# Shaping a minibinder against a YdaT domain

The starting design is an 87-residue helical minibinder that rests its third and fourth helices, with nearby loops, against a highly charged surface. Its target is a toxin YdaT domain-containing protein from Enterobacter.

Target sequence: MKINLTLLRSALHEWSRGITQFTATQRITKAYFELGLTTPSELHQIEFLDGTVDHDAWRNNNQNIFHRWRKCQTAIQREKFEALSPAILHAMDPEIRAMVTAGNSIEFLTSRLLKEHADVVNAALLNAPLPDFERECDELDKALTDIRMAYRAKQQRHDH

Starting binder: MSIKEELAEKLKKAIEMAKGVKNEGDKAELVKVAEIAYALFQKYSTDKELHDELDNAIYVLAKNPLKEEDAEDIISVAEDILKMLSR

The two are predicted to dock like this:
């Protein structure tokens, strides 16, 4: 089944902010091997036999997932991110996974937009430091861009 | 020179060096400049995501044998930080 990559990117961003990229990378890597995934999105084993983390391998996997493939700026990045999607979905919290797999990108993205809007308003009302305020504004801009792109894609499928 | 201006200078230098990196010696010099940029960025901003992205890109570049992709990551994150500074 083809996954909406815009929705998956947004969901991955939200989920990883809540649990950190460290934990997200561990869970995605574990899911990758449990599902027996292979190319083109190759990940390293990152856990030693005693359960501790191989930091170098973790750094390599984290770099690939979050700072290369998730960006989806090139065809290769998109291909690798899409191929990793079963592991990402398997690793995610059930609520987020259910929204992504149901394909209701507008519902998910509007909920995110409302949250990011509230974060900007709260930062302004609480006189947050300028860098923190700008960060929340950037998150709101991302949320708006994502819903705009998802709406446009929905209209194209409808028209065809 | 302000922290912002010094940071911008180091980021631009890191981009230029990353485009020209050809061997482990070039990599070592790039890592030095990128680490200076990271220290300056930590003084300038509390943006944890960009902090972690730059830190991890430097780590992967320094720890692994030279790969073009690892040097390109330095360019990518440095350009993102420069966009942040231009606001």
């Amino acid at each position: 089944m083809k996954i909406n990559l815009t929705l998956l990117r947004s969901a991955l961003h939200e989920w990883s902010r809540g649990i950190t990229q460290f934990t997200a990378t561990q869970r995605i890597t574990k899911a990758y091997f449990e599902l027996g995934l292979t190319t083109p999105s190759e990940l390293h084993q990152i856990e030693f036999l005693d359960g501790t983390v191989d930091h170098d391998a973790w750094r390599n996997n984290n770099q690939n997932i979050f700072h290369r493939w998730r960006k989806c700026q090139t065809a290769i990045q998109r291909e690798k991110f899409e191929a990793l999607s079963p592991a990402i979905l398997h690793a995610m919290d059930p609520e987020i996974r259910a929204m992504v797999t149901a394909g209701n990108s507008i519902e998910f993205l509007t909920s995110r937009l409302l949250k990011e809007h509230a974060d900007v308003v709260n930062a302004a009302l609480l006189n947050a430091p300028l860098p923190d305020f700008e960060r929340e504004c950037d998150e709101l801009d991302k949320a708006l861009t994502d819903i705009r792109m998802a709406y446009r894609a929905k209209q194209q499928r409808h028209d065809h | 020179m302000s922290i912002k201006e010094e940071l911008a200078e180091k980021l631009k230098k890191a981009i230029e060096m990353a485009k020209g990196v050809k061997n482990e010696g070039d990599k070592a010099e790039l890592v030095k400049v990128a680490e200076i940029a990271y220290a300056l960025f930590q003084k300038y901003s509390t943006d944890k995501e960009l902090h972690d992205e730059l830190d991890n890109a430097i780590y992967v570049l320094a720890k692994n044998p030279l790969k073009e992709e690892d040097a390109e990551d330095i360019i990518s994150v440095a350009e993102d930080i420069l966009k942040m500074l231009s606001r």

Helix 3 runs past target D56, R59, Q63 and H67, and the loop before it reaches target D132 and R135. Helix 4 turns acidic side chains toward target R68. Below, residues belong to the binder unless marked as the target's. Every structure, and every verdict on a swap's effect on binding, comes from computation rather than experiment.

## Helix 3 and its surroundings

Problem: E53 lies against target H67 and forms a salt bridge with target K71. What does E53→L do?

Solution: Predicted binding is greatly reduced, and no reliable pose emerges. Leucine cannot pair with lysine, which probably contributes.

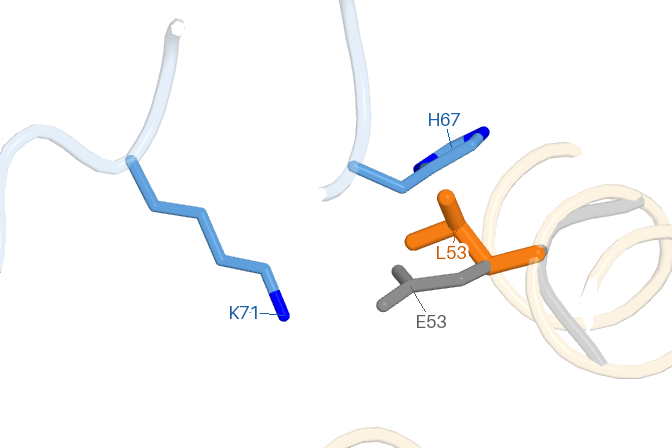
E53→L overlaid on the earlier pose near target H67 and K71, with the old side chain gray, the new one orange and target residues blue. The close-ups each come from a single predicted structure, whose polar contacts are dashed; some don't hold up in repeat predictions, and the text doesn't count them.

Problem: D55 pairs with target R59, while D80 on helix 4 grazes target K71. How do D55→T and D80→G fare?

Solution: The variant ranks far worse, with no dependable placement. The lost salt bridge or glycine's tendency to loosen helices could be responsible.

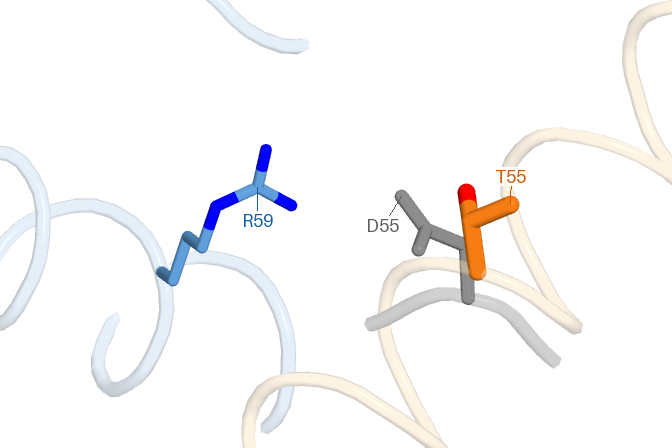
D55→T beside target R59.

Problem: Loop residue D47 pairs with target R135, whereas E6, N23 and F41 make no lasting contact. What follows from E6→Q, N23→T, F41→L and D47→N?

Solution: Binding is predicted to be much weaker, and the pose becomes uncertain. Neutralizing D47 may matter, but so may effects on the fold.

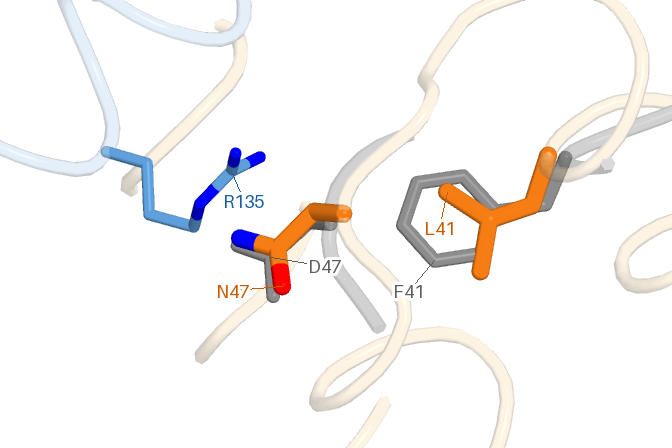
D47→N and F41→L, shown with target R135.

Problem: V60 nestles against target R59 and Q63, and loop residue N64 hydrogen-bonds to target N60. What about V60→Q with N64→S?

Solution: The pair is predicted to be strongly deleterious, leaving no convincing complex. Glutamine may fit valine's space poorly, or serine may fall short of its partner.

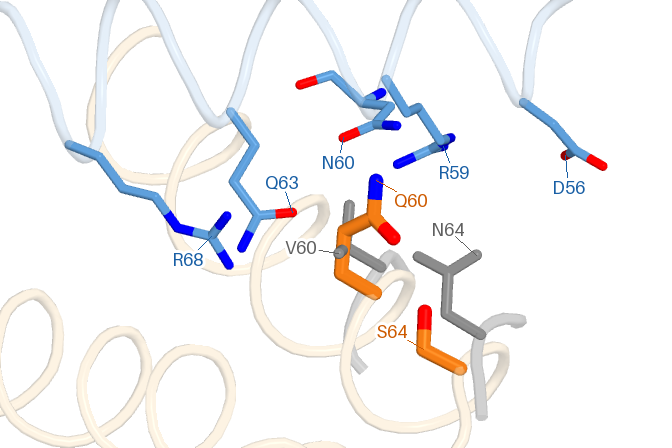
V60→Q and N64→S among target R59, N60 and Q63.

Problem: How does D47→Y, which replaces the loop's salt bridge partner for target R135, affect the design?

Solution: Predicted binding is improved, and this variant becomes the current lead. Y47 lies against target R135 and D138 and hydrogen-bonds to the latter. A broad ring with a polar tip apparently outweighs the charge pair.

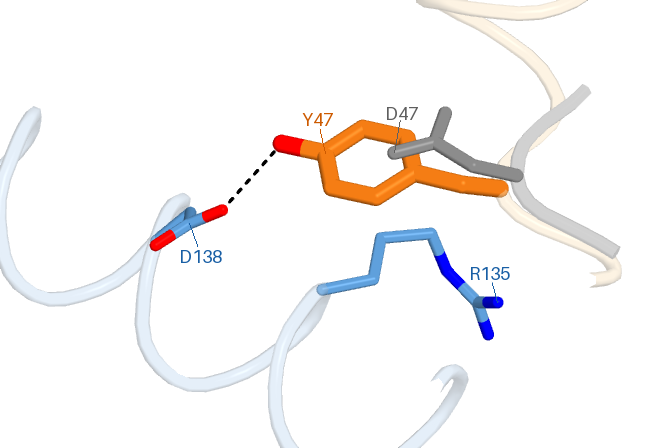
D47→Y with target R135 and D138.

Problem: E53→D shortens the acid that meets target H67 and K71. What is the effect?

Solution: It ranks far worse than the current lead. D53 touches and hydrogen-bonds to target H67 but loses the lysine. E49 also loses target R70, and N56 its hydrogen bonds to target Q63 and the R59 backbone. Given the leucine result, position 53 seems to need both charge and reach.

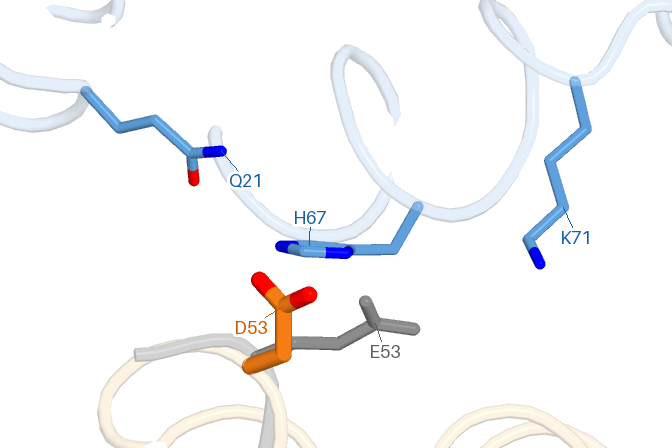
E53→D near target Q21, H67 and K71.

Problem: K63 forms a salt bridge with target D56, and S76 on helix 4 hydrogen-bonds to target K71. What happens with K63→L and S76→V?

Solution: The variant is predicted to bind more tightly, and both swaps carry forward. L63 rests against target D56, and V76 brushes target K71, which now pairs with D80. The new packing and salt bridge may repay the lost polar contacts, though neither swap can be credited alone.

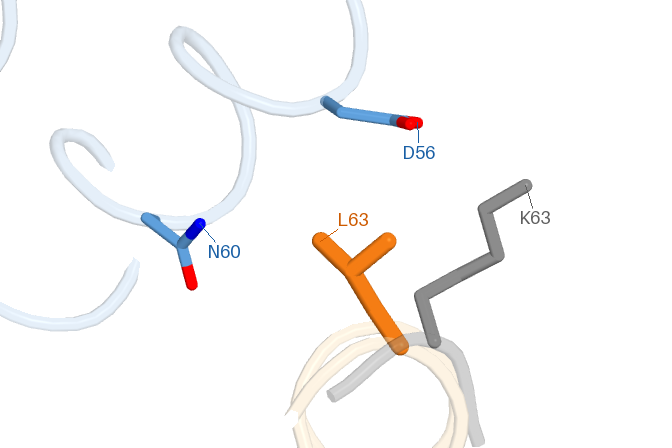
K63→L beside target D56 and N60.

## Helix 4 and the patch around target P131

Problem: Neither F41 on helix 2 nor M84 on helix 4 consistently touches the target. What do F41→L and M84→F bring?

Solution: Predicted binding drops sharply. F84 reaches target P131, while Y59 loses its contact with target H55. These small shifts hardly explain the drop; shrinking F41 might disturb the binder's own packing.

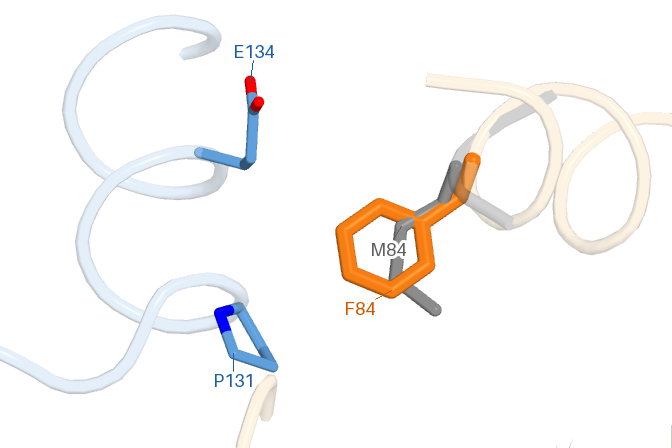
M84→F near target P131 and E134.

Problem: In the current lead, Y47 engages target D138 and L63 touches target D56. What if Y47→D and L63→K restore the original residues?

Solution: The result ranks far worse. D47 and E49 pair with target R135, but K63 only skims target D56, and D80 loses target K71. Evidently V76 alone cannot sustain the earlier gains.

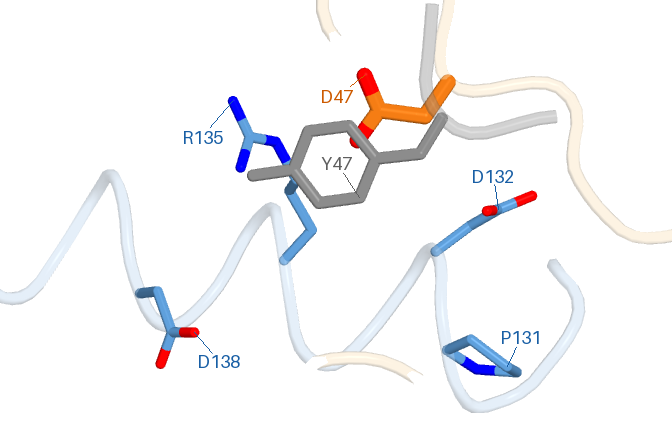
Y47→D with target P131, D132, R135 and D138.

Problem: Y47 hydrogen-bonds to target D138, D70 pairs with target R68, and Y38 and E68 lack stable target contacts. How do Y38→L, Y47→D, E68→K and D70→N perform?

Solution: Together they are predicted to impair binding. D47 lies against target R135, N70 makes only a hydrogen bond to target R68, and D80's salt bridge disappears. Losing the ring and the charge pairs may both count.

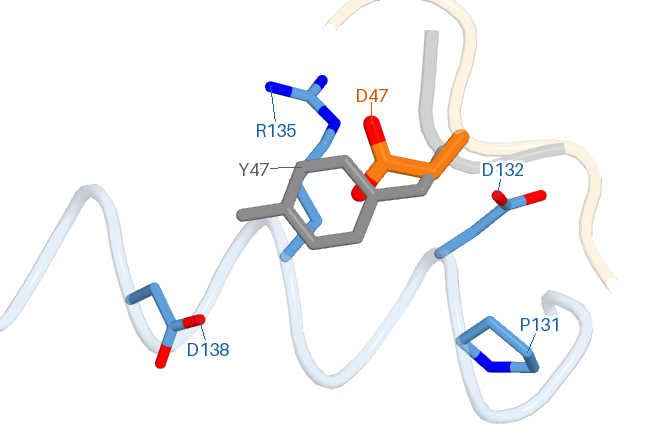
Y47→D in the loop facing target R135 and D138.

Problem: T46 now just grazes target P131, D70 pairs with target R68, and V77 and M84 make no persistent contact. What comes of T46→S, D70→E, V77→A and M84→F?

Solution: This variant ranks better and becomes the current lead, with all four swaps kept. S46 hydrogen-bonds to target D132 and R135, E70 retains the salt bridge, and F84 covers target P131, E134 and R135. Y44, D73 and V76 gain packing too. A broader interface probably helps, but the credit cannot be divided, and F84 also appeared in a much poorer variant.

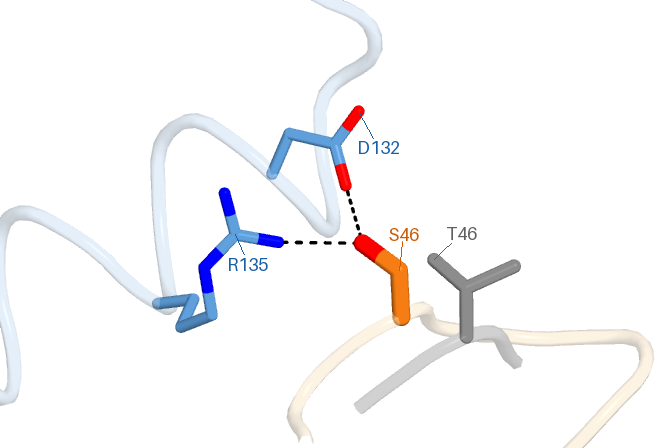
T46→S beside target D132 and R135.

## Along helix 3 and its edges

Problem: E49 pairs with target R70, and R87 with target D138 and D141. S45 skims target P131, and D52 skims target Q21 and H67. What about S45→M, E49→N, D52→A and R87→N?

Solution: Predicted binding is far weaker, with no trustworthy pose. Removing salt bridges at separate sites is a plausible cause.

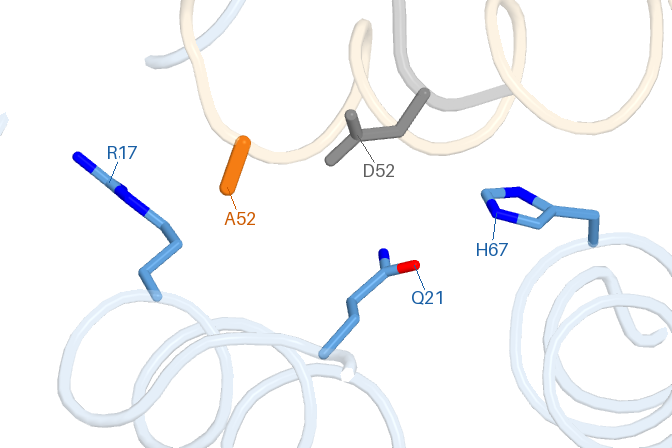
D52→A overlaid on the earlier pose, near target R17, Q21 and H67.

Problem: Y47 now contacts target R135, D138 and K142, while L63 meets target D56. Where do Y47→N and L63→K leave the design?

Solution: It ranks far worse and cannot be placed reliably. Asparagine probably cannot replace the ring's packing, although lysine may share the blame.

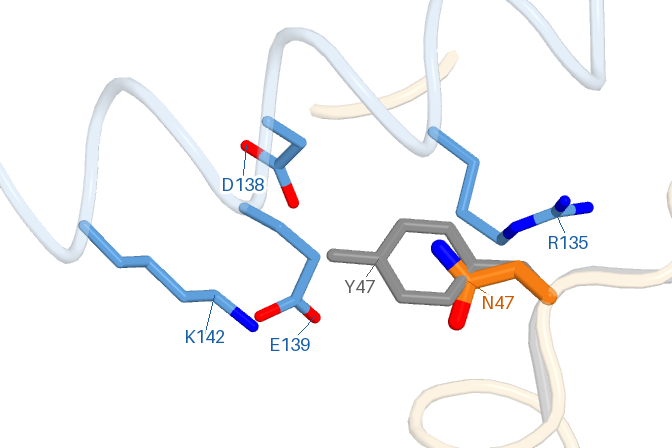
Y47→N overlaid on the earlier pose, with target R135, D138, E139 and K142.

Problem: D52 lightly touches target Q21 and H67, and V60 sits against target R59 and Q63. What do D52→V and V60→N do?

Solution: They are predicted to impair binding severely, and no clear pose remains. Both polar replacements for V60 accompany large losses, suggesting a nonpolar preference, but neither is tested alone.

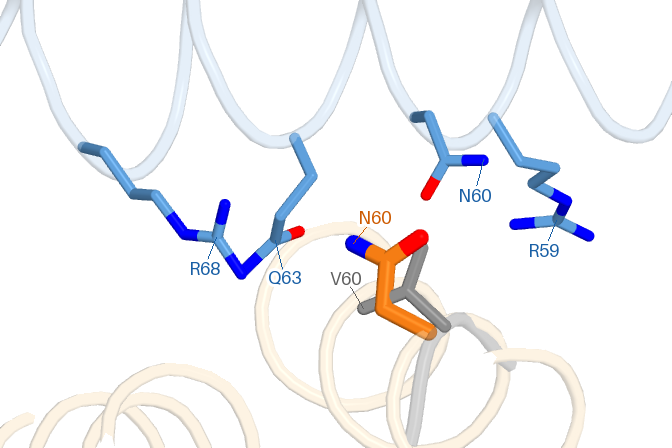
V60→N overlaid on the earlier pose, among target R59, N60, Q63 and R68.

Problem: A57 makes only glancing contact with target Q63. How does A57→L fare?

Solution: This single swap is predicted to be highly deleterious, leaving the complex ill-defined. There may simply be no room for leucine.

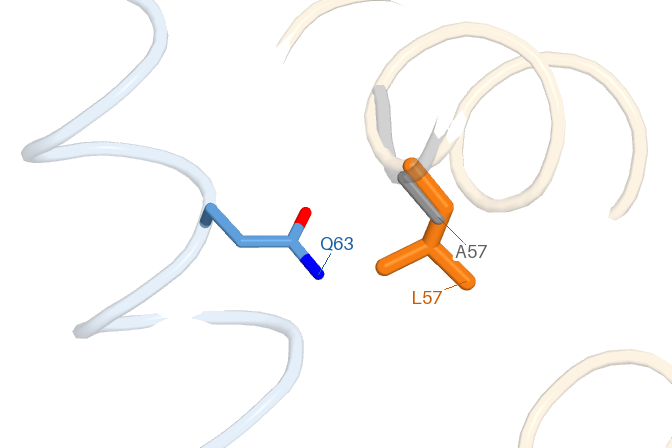
A57→L overlaid on the earlier pose beside target Q63.

## The loop facing target R135 and D138

Problem: Y47 hydrogen-bonds to target D138 and K142, L63 touches target D56, and K4 and I36 have no regular target partner. What follows from K4→E, I36→E, Y47→L and L63→H?

Solution: Predicted binding is reduced. L47 scarcely reaches target D138, H63 holds no contact, and Y44's packing and S46's hydrogen bonds vanish. A looser loop may be part of the cause.

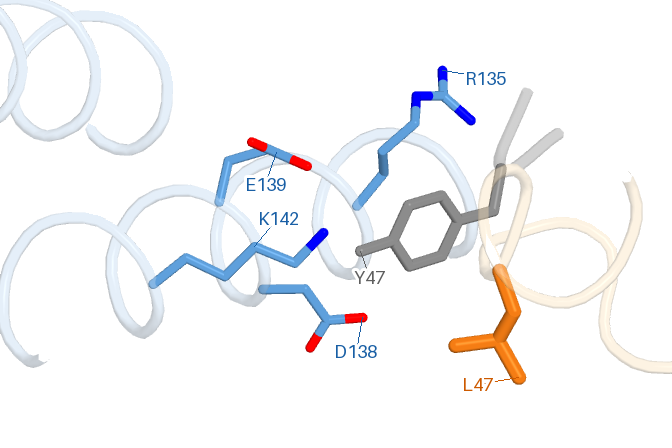
Y47→L near target R135, D138, E139 and K142.

Problem: What does Y47→L do alone, replacing the ring that lies across target R135 and D138?

Solution: The variant is predicted to bind more weakly. L47 leans on target R135 but cannot make tyrosine's hydrogen bonds. Y44 loses target P131, S46 loses target R135, and F84 loses target E134, so tyrosine appears to position its neighbors as well.

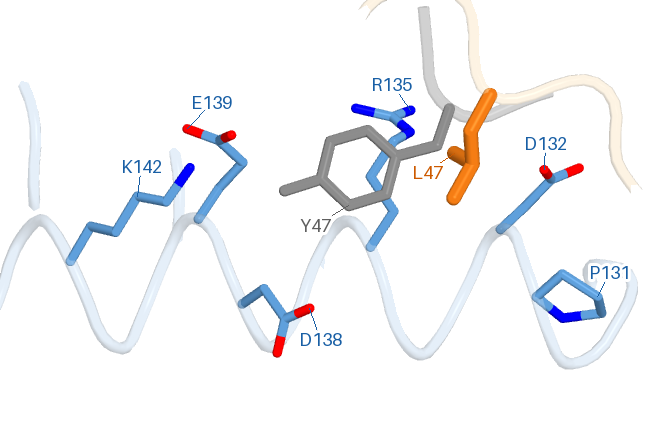
Y47→L with target P131, D132, R135, D138 and K142.

## What this target wants

The best design carries T46→S, D47→Y, K63→L, D70→E, S76→V, V77→A and M84→F. It ranks far better than the start, and its interface is predicted with confidence.

Final binder: MSIKEELAEKLKKAIEMAKGVKNEGDKAELVKVAEIAYALFQKYSSYKELHDELDNAIYVLALNPLKEEEAEDIIVAAEDILKFLSR

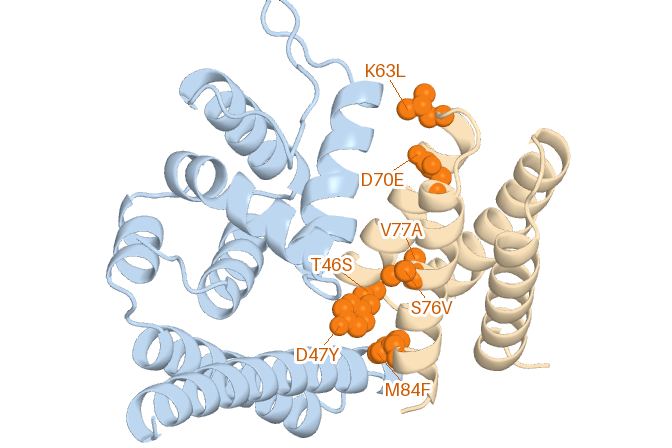
The final complex, with the target pale blue, the binder pale orange and side chains that differ from the start as orange spheres.

The predictions favor acids facing the target's basic residues: E49 at R70, D55 at R59, E53 and D80 at K71, and E69, E70 and D73 around R68. R87 reverses the pattern, meeting target D138 and D141. Along helix 3, N56 supplies hydrogen bonds while Y59, V60 and L63 provide packing.

At the patch from target P131 to K142, the clearest preference is tyrosine at position 47, offering both a ring and a hydroxyl. Small, polar S46 and aromatic F84 fit alongside it, though their support, like L63's, comes from combined swaps.

The predictions argue against shortening or neutralizing E53, enlarging A57 and replacing Y47. Less directly, they also discourage making V60 polar, shrinking F41 and stripping charge from the salt bridges that remain.